# Mutating an antibody against a Sulfurimonas DUF2958 protein

The target is a DUF2958 domain-containing protein from Sulfurimonas, possibly just one domain of it. Its binding site spans strands, helices and loops, mixing aromatic and aliphatic side chains with many acidic ones.

Target sequence: MQLMTKELEKIIPAMYSDEDTKLENKTVYTKFFIHNWMWWILEYSKEDRLFFAYVQGQSDELGYVSLDELENLEVNGLRVERDLHFAPTRYGDIKELKC

Starting antibody Fv: VH: EVKLEESGGGLVQPGGSMKLSCAASGFKSKILILDWVRQSPEKGLEWVAEIKHLYYSTAIHYAESVKGRFTVSRDDSKSSVYLQMNSLRAEDTGIYYCSGRINNYWGQGTLVTVSA VL: QVVLTQSPGIMSASPGEKVTITCSASSSVIYFYWFQQKPGTSPKLWIYSISTLASGVPARFRGSGSGTSYSLTISRMEAEDAATYYCQQRDSYPFTFGGGTKLEIK

All structures and binding effects here are model predictions, so experiments might show otherwise. Numbering runs sequentially along each chain. Antibody residues are labelled heavy or light, and all others belong to the target.

At the start, the heavy chain covers target Tyr16, Phe52 and Tyr64, while the light chain meets target Trp37, Trp39 and Glu69. Each design is built on and compared with the current lead, initially this Fv.

## Design 1: heavy Tyr55→Phe

Heavy Tyr55, in CDR-H2, lies against target Tyr16, Glu19, Lys26, Glu43 and Phe52 and hydrogen-bonds to Glu43. The thing to know about Tyr55→Phe is that it greatly weakens the predicted interaction.

The variant has no reliable binding pose. Phenylalanine lacks only the hydroxyl, which suggests that the bond to Glu43 anchors this loop.

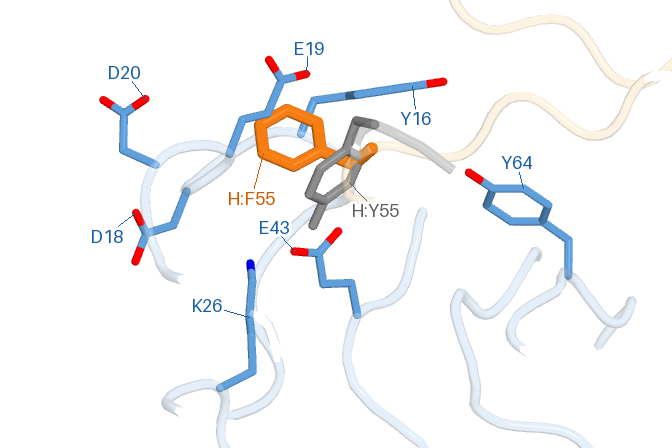
Heavy Tyr55→Phe is overlaid on the lead's pose, with the old side chain gray, the new one orange, and target residues including Tyr16 and Glu43 blue. The close-ups each come from a single predicted structure, whose polar contacts are dashed; only those that persist from model to model count as bonds in the text.

## Design 2: heavy Tyr56→Arg and light Ser49→Gly

Heavy Tyr56 hydrogen-bonds to the target's Thr21 backbone and rests on Leu23, Lys26 and Phe52. Light Ser49, in CDR-L2, bonds to the Glu69 backbone and touches Asn72. Introducing both mutations sharply decreases predicted affinity.

The complex becomes uncertain. Arginine may be repelled by Lys26, and glycine removes a hydroxyl, but either change could be responsible.

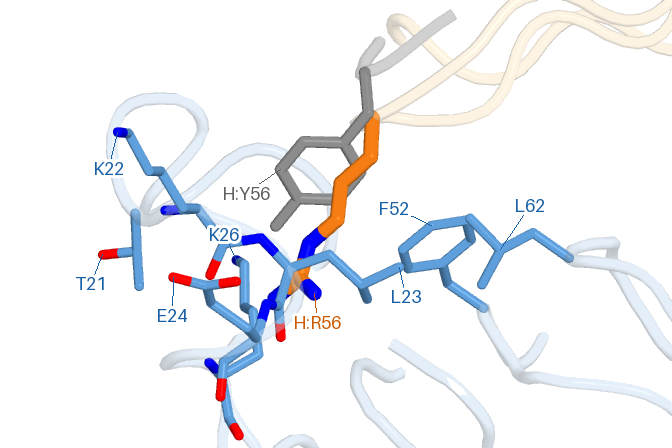
Heavy Tyr56→Arg is overlaid on the lead's pose near target Leu23, Lys26 and Phe52.

## Design 3: heavy His53→Val

Heavy His53, in CDR-H2, makes a backbone hydrogen bond to target Tyr64. Following the change to valine, the antibody is expected to bind far more weakly.

No dependable pose emerges. Valine has the same backbone groups, so its branched side chain may instead distort the loop.

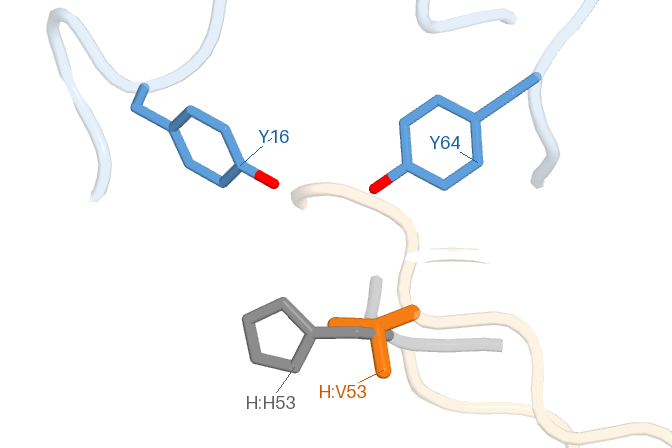
Heavy His53→Val is overlaid on the lead's pose beside target Tyr16 and Tyr64.

## Design 4: light Tyr93→Leu

Light Tyr93, in CDR-L3, only grazes target Ser59 and Glu61. Engineered into the current lead, leucine loosens predicted binding.

The antibody's placement is unclear, and such faint original contacts do not explain the loss.

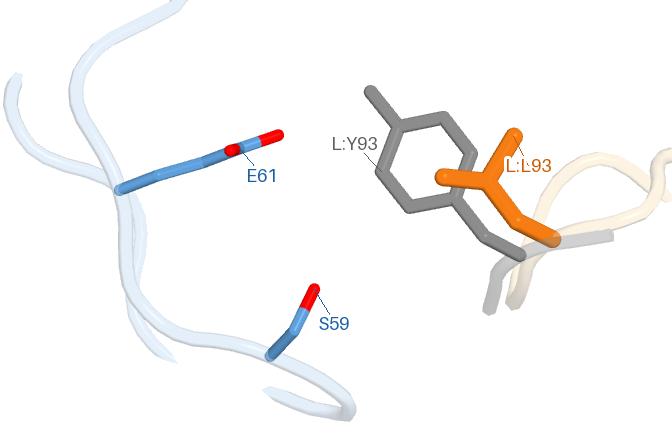
Light Tyr93→Leu appears with target Ser59 and Glu61.

## Design 5: heavy Tyr55→Asp

This mutation replaces the ring that reaches target Tyr16, Phe52 and Glu43 with a short acid. The thing to know is that it weakens the modelled interaction severely.

No pose can be trusted. Aspartate probably loses both the packing and the hydrogen bond while bringing negative charge toward Glu19 and Glu43.

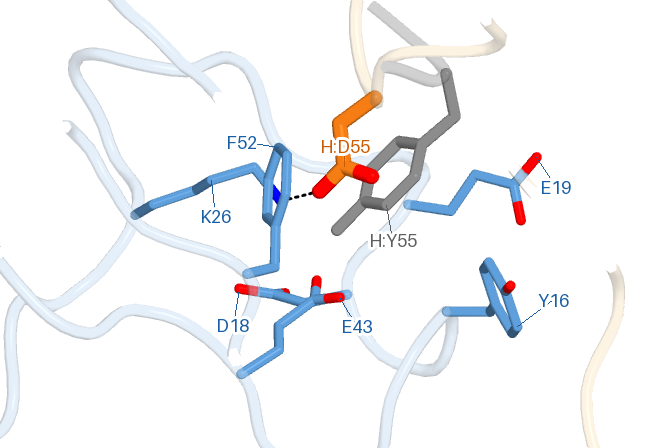
Heavy Tyr55→Asp sits among target Tyr16, Glu19, Glu43 and Phe52.

## Design 6: light Asp91→Leu

Light Asp91, in CDR-L3, leans on target Trp37. Introducing leucine greatly decreases computed affinity.

The new contacts are uncertain. A greasy residue might seem a natural partner for tryptophan, but aspartate's small size or polarity may support the loop.

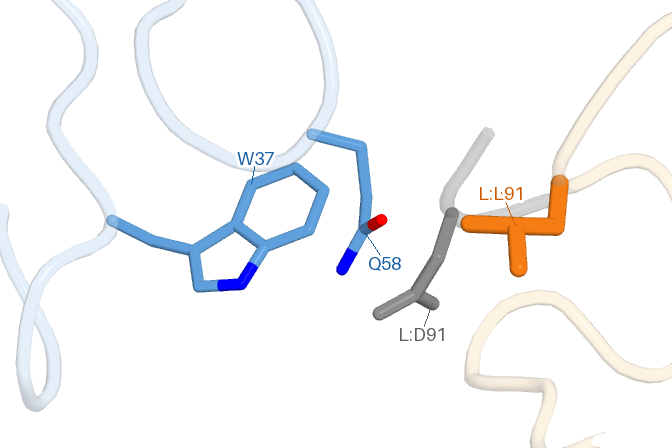
Light Asp91→Leu appears beside target Trp37 and Gln58.

## Design 7: light Tyr33→Lys

Light Tyr33, in CDR-L1, touches and hydrogen-bonds to target Glu69. Following the change to lysine, the antibody is predicted to bind more strongly, and this design becomes the current lead.

Lysine forms a salt bridge with Glu69, a plausible source of the gain. Elsewhere, heavy Leu32 now meets Met15, heavy Leu54 meets Phe52, and light Tyr48 meets Asn72.

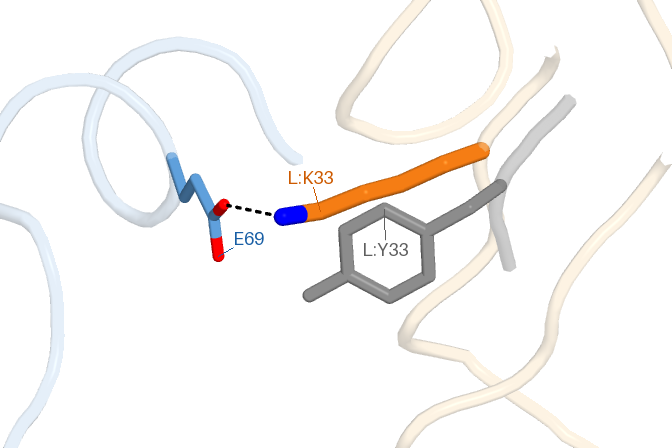
Light Tyr33→Lys is shown with target Glu69.

## Design 8: heavy Lys52→Tyr and His53→Lys

Heavy Lys52 forms a salt bridge with target Glu61, bonds to the Leu62 backbone and touches Tyr64. In this lead, heavy His53 touches and hydrogen-bonds to Tyr16, besides its backbone bond to Tyr64. Engineered in together, the mutations greatly loosen modelled binding.

The pose is unresolved. Losing the salt bridge is a likely cost, though the two effects cannot be separated.

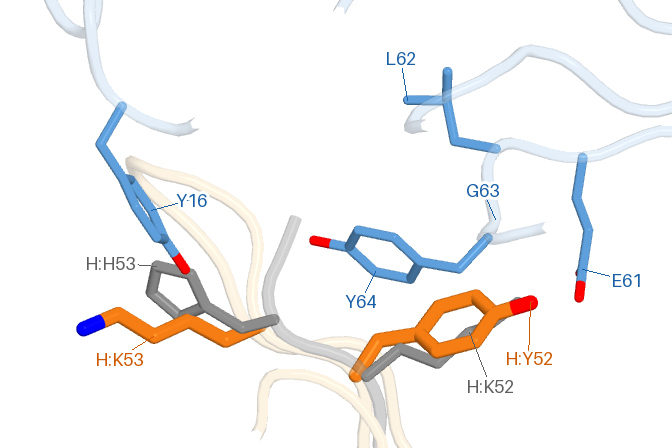
Heavy Lys52→Tyr and His53→Lys are overlaid on the lead's pose near target Tyr16, Glu61 and Tyr64.

## Design 9: light Asp91→Asn

The acid resting on target Trp37 becomes a neutral amide of similar size. The thing to know about this swap is that it weakens the predicted interaction.

Asparagine still touches Trp37, so that contact does not explain the drop. Read alongside leucine, it suggests that the negative charge matters.

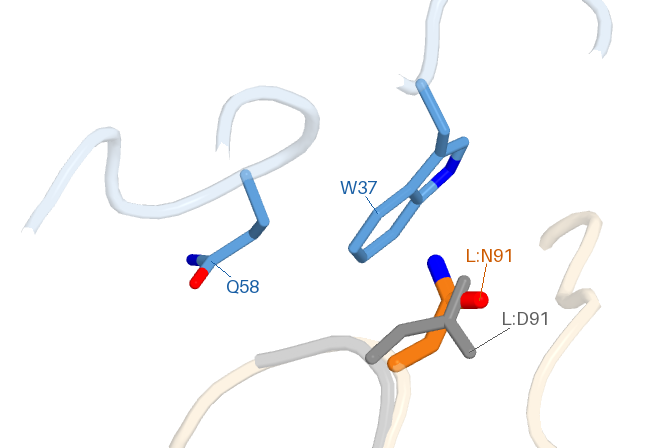
Light Asp91→Asn is drawn with target Trp37 and Gln58.

## Design 10: light Ser28→Ala

Light Ser28, in CDR-L1, just brushes target Gln58. Introducing alanine leaves predicted affinity about the same, and the mutation is not kept.

Alanine makes no lasting target contact, so the serine hydroxyl probably contributes little.

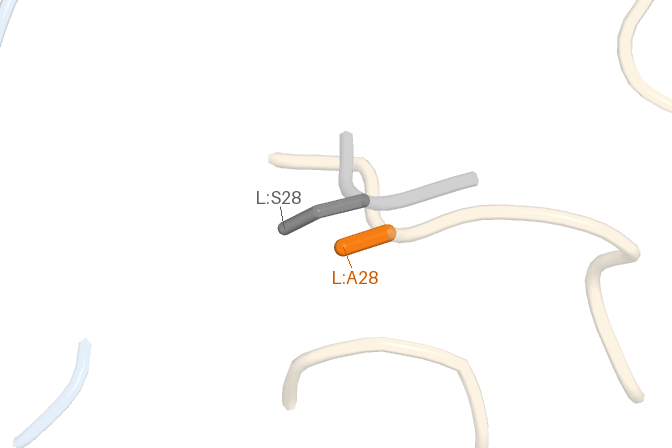
Light Ser28→Ala is shown with no target residue close enough to draw.

## Design 11: heavy Tyr55→Trp

Heavy Tyr55 retains its starting contacts in this lead and also bonds to the target's Tyr16 backbone. Following the change to tryptophan, the antibody is expected to bind much more weakly.

No convincing complex results. The larger ring lacks tyrosine's hydroxyl and probably cannot reproduce its bond to Glu43.

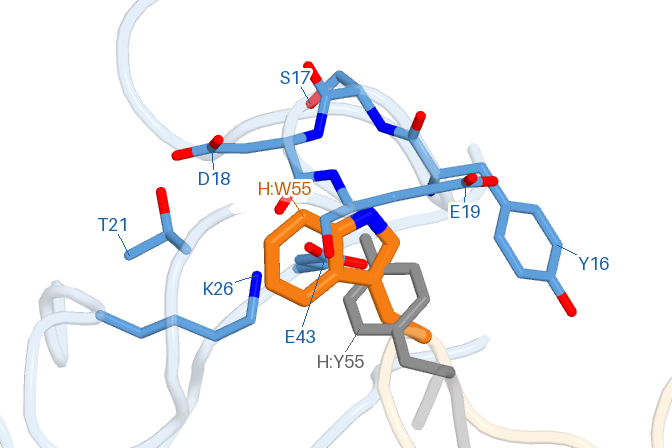
Heavy Tyr55→Trp is overlaid on the lead's pose near target Tyr16, Lys26 and Glu43.

## Design 12: heavy His53→Tyr and light Tyr31→Gln

Heavy His53 engages target Tyr16 and Tyr64. Light Tyr31, in CDR-L1, nestles against Trp37 and Trp39 and hydrogen-bonds to the latter. Engineered into the current lead, the pair drastically loosens computed binding.

The binding geometry is uncertain. Glutamine may forfeit aromatic packing and tyrosine may crowd the heavy loop, but neither is tested alone.

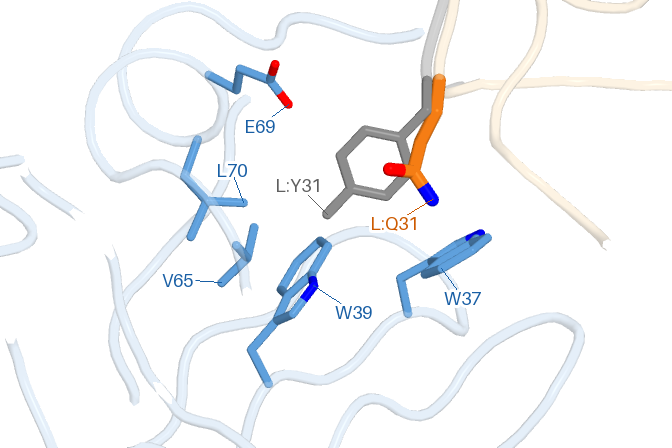
Light Tyr31→Gln is overlaid on the lead's pose beside target Trp37 and Trp39.

## Design 13: heavy Ile102→Arg

Heavy Ile102, in CDR-H3, rests on target Val65. The thing to know about arginine here is that it greatly weakens the predicted interaction.

It yields no reliable pose. A long, charged side chain probably fits this nonpolar contact poorly, even on an acidic target.

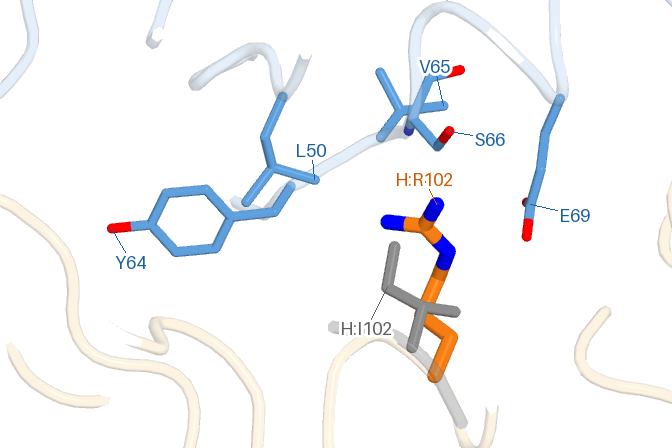
Heavy Ile102→Arg is overlaid on the lead's pose near target Leu50, Val65 and Glu69.

## Design 14: light Ser28→Asp and Tyr48→Asn

Light Ser28 skims target Gln58, while light Tyr48, in the framework, covers Glu69 and Asn72. Introducing both mutations decreases modelled affinity.

Light Asp28 still skims Gln58, and light Asn48 keeps Glu69 but loses Asn72. The missing ring is a plausible cause, although the added charge could contribute.

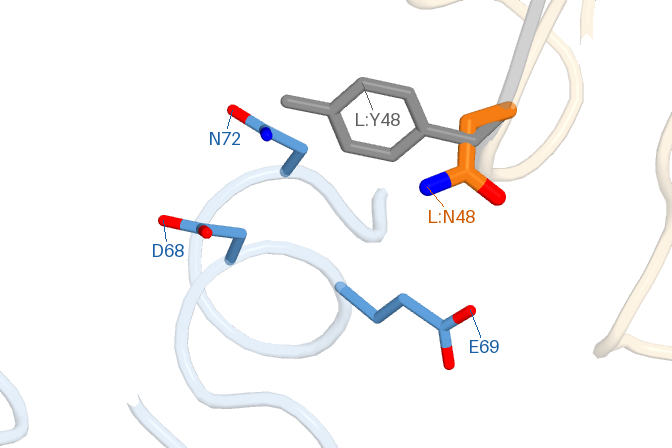
Light Tyr48→Asn appears with target Asp68, Glu69 and Asn72.

## Design 15: light Val29→Leu

Light Val29, in CDR-L1, has no persistent contact with the target. Following the change to leucine, the antibody is predicted to bind far more strongly. This becomes the current lead, with light Lys33 retained.

Leucine only grazes target Val75, but neighbouring light Ile30 gains contact with Leu73. Packing is lost between heavy Leu54 and Phe52, heavy Arg101 and Asp48, and light Tyr48 and Asn72. Leucine may reseat its loop, though the contacts alone do not explain so large a gain.

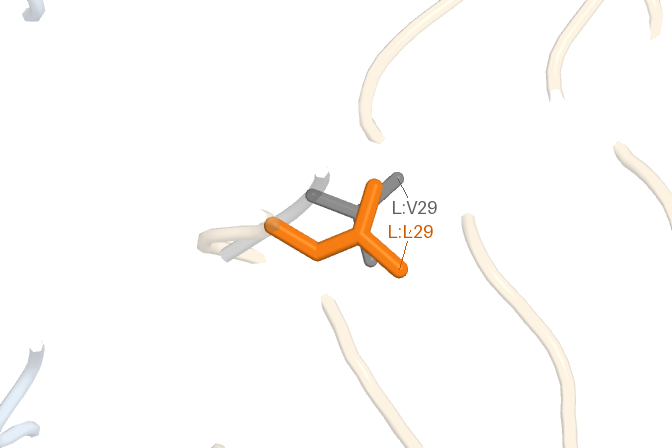
Light Val29→Leu is shown with no target residue near enough to include.

## Design 16: heavy His53→Trp

Heavy His53 still bonds to target Tyr16 and, through the backbone, Tyr64. Engineered into the current lead, tryptophan greatly loosens predicted binding.

The antibody cannot be placed with confidence. As with valine, the side chain's shape may disturb the loop, here through sheer bulk.

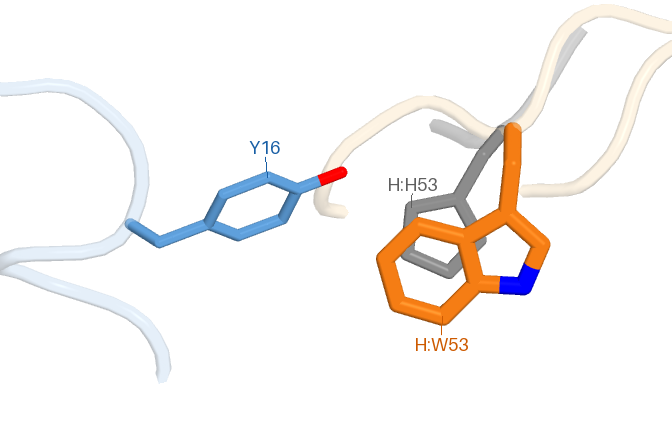
Heavy His53→Trp is overlaid on the lead's pose beside target Tyr16.

## Design 17: heavy His53→Asn and light Lys33→Tyr

One mutation replaces the histidine engaging target Tyr16 and Tyr64. The other returns the lysine paired with Glu69 to its original tyrosine. The thing to know about this pair is that it strengthens the predicted interaction, so both are kept.

Heavy Asn53 keeps the backbone bond to Tyr64 but releases Tyr16, and light Tyr33 again touches and bonds to Glu69. Packing is lost between heavy Lys28 and Glu47, heavy Lys30 and Tyr16, and heavy Tyr55 and Lys26. Compact, polar asparagine may suit the loop, but the contacts do not explain the gain, and neither mutation can take sole credit.

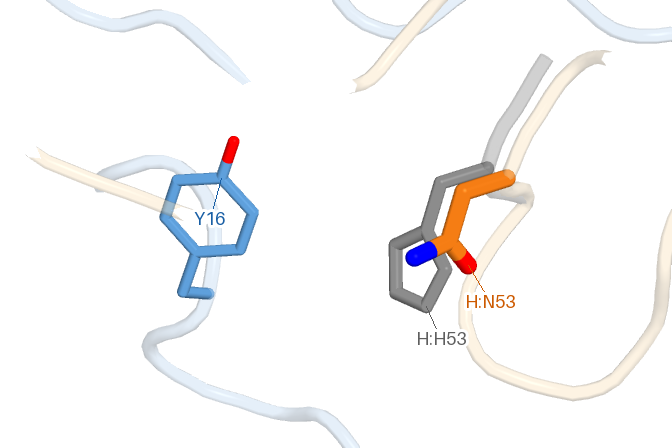
Heavy His53→Asn is drawn beside target Tyr16.

## The resulting antibody

Design 17 is the best overall, with a confidently modelled interface and far stronger predicted binding than the start. Because light position 33 has reverted, it differs only by light Val29→Leu and heavy His53→Asn.

Final sequence: VH: EVKLEESGGGLVQPGGSMKLSCAASGFKSKILILDWVRQSPEKGLEWVAEIKNLYYSTAIHYAESVKGRFTVSRDDSKSSVYLQMNSLRAEDTGIYYCSGRINNYWGQGTLVTVSA VL: QVVLTQSPGIMSASPGEKVTITCSASSSLIYFYWFQQKPGTSPKLWIYSISTLASGVPARFRGSGSGTSYSLTISRMEAEDAATYYCQQRDSYPFTFGGGTKLEIK

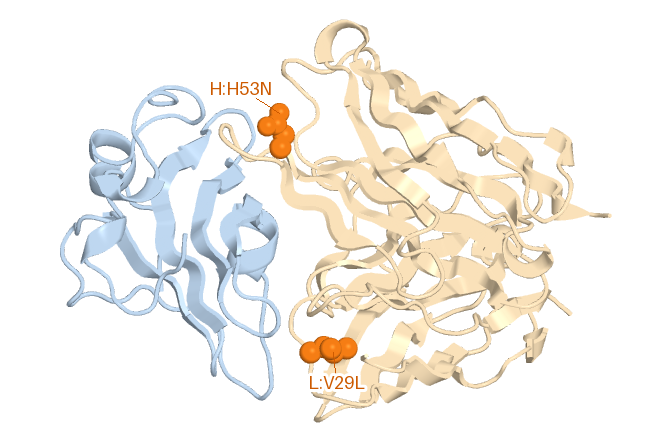
The final complex shows the target in pale blue and the antibody in pale orange, with side chains that differ from the start as orange spheres.

## What this target wants from a binder

On the heavy chain, the predictions favor a precisely fitted CDR-H2. Heavy position 55 needs tyrosine, with its ring against target Tyr16 and Phe52 and its hydroxyl toward Glu43; phenylalanine, aspartate and tryptophan all fare badly. Every lead keeps heavy Lys52 opposite Glu61 and has histidine or asparagine at heavy position 53, where valine and tryptophan are best avoided. Heavy position 102 prefers nonpolar isoleucine to arginine.

On the light chain, the predictions favor leucine at position 29, with light Ile30 and Tyr31 covering target Trp37 and Trp39. Light position 91 prefers aspartate to asparagine or leucine. Light position 33 supplies a partner for target Glu69, with lysine and tyrosine each serving in different leads.

Designs that remove the tyrosines at heavy 56 or light 31, 48 and 93 all lose predicted affinity, so these are safest left in place, although only light Tyr93 is tested alone.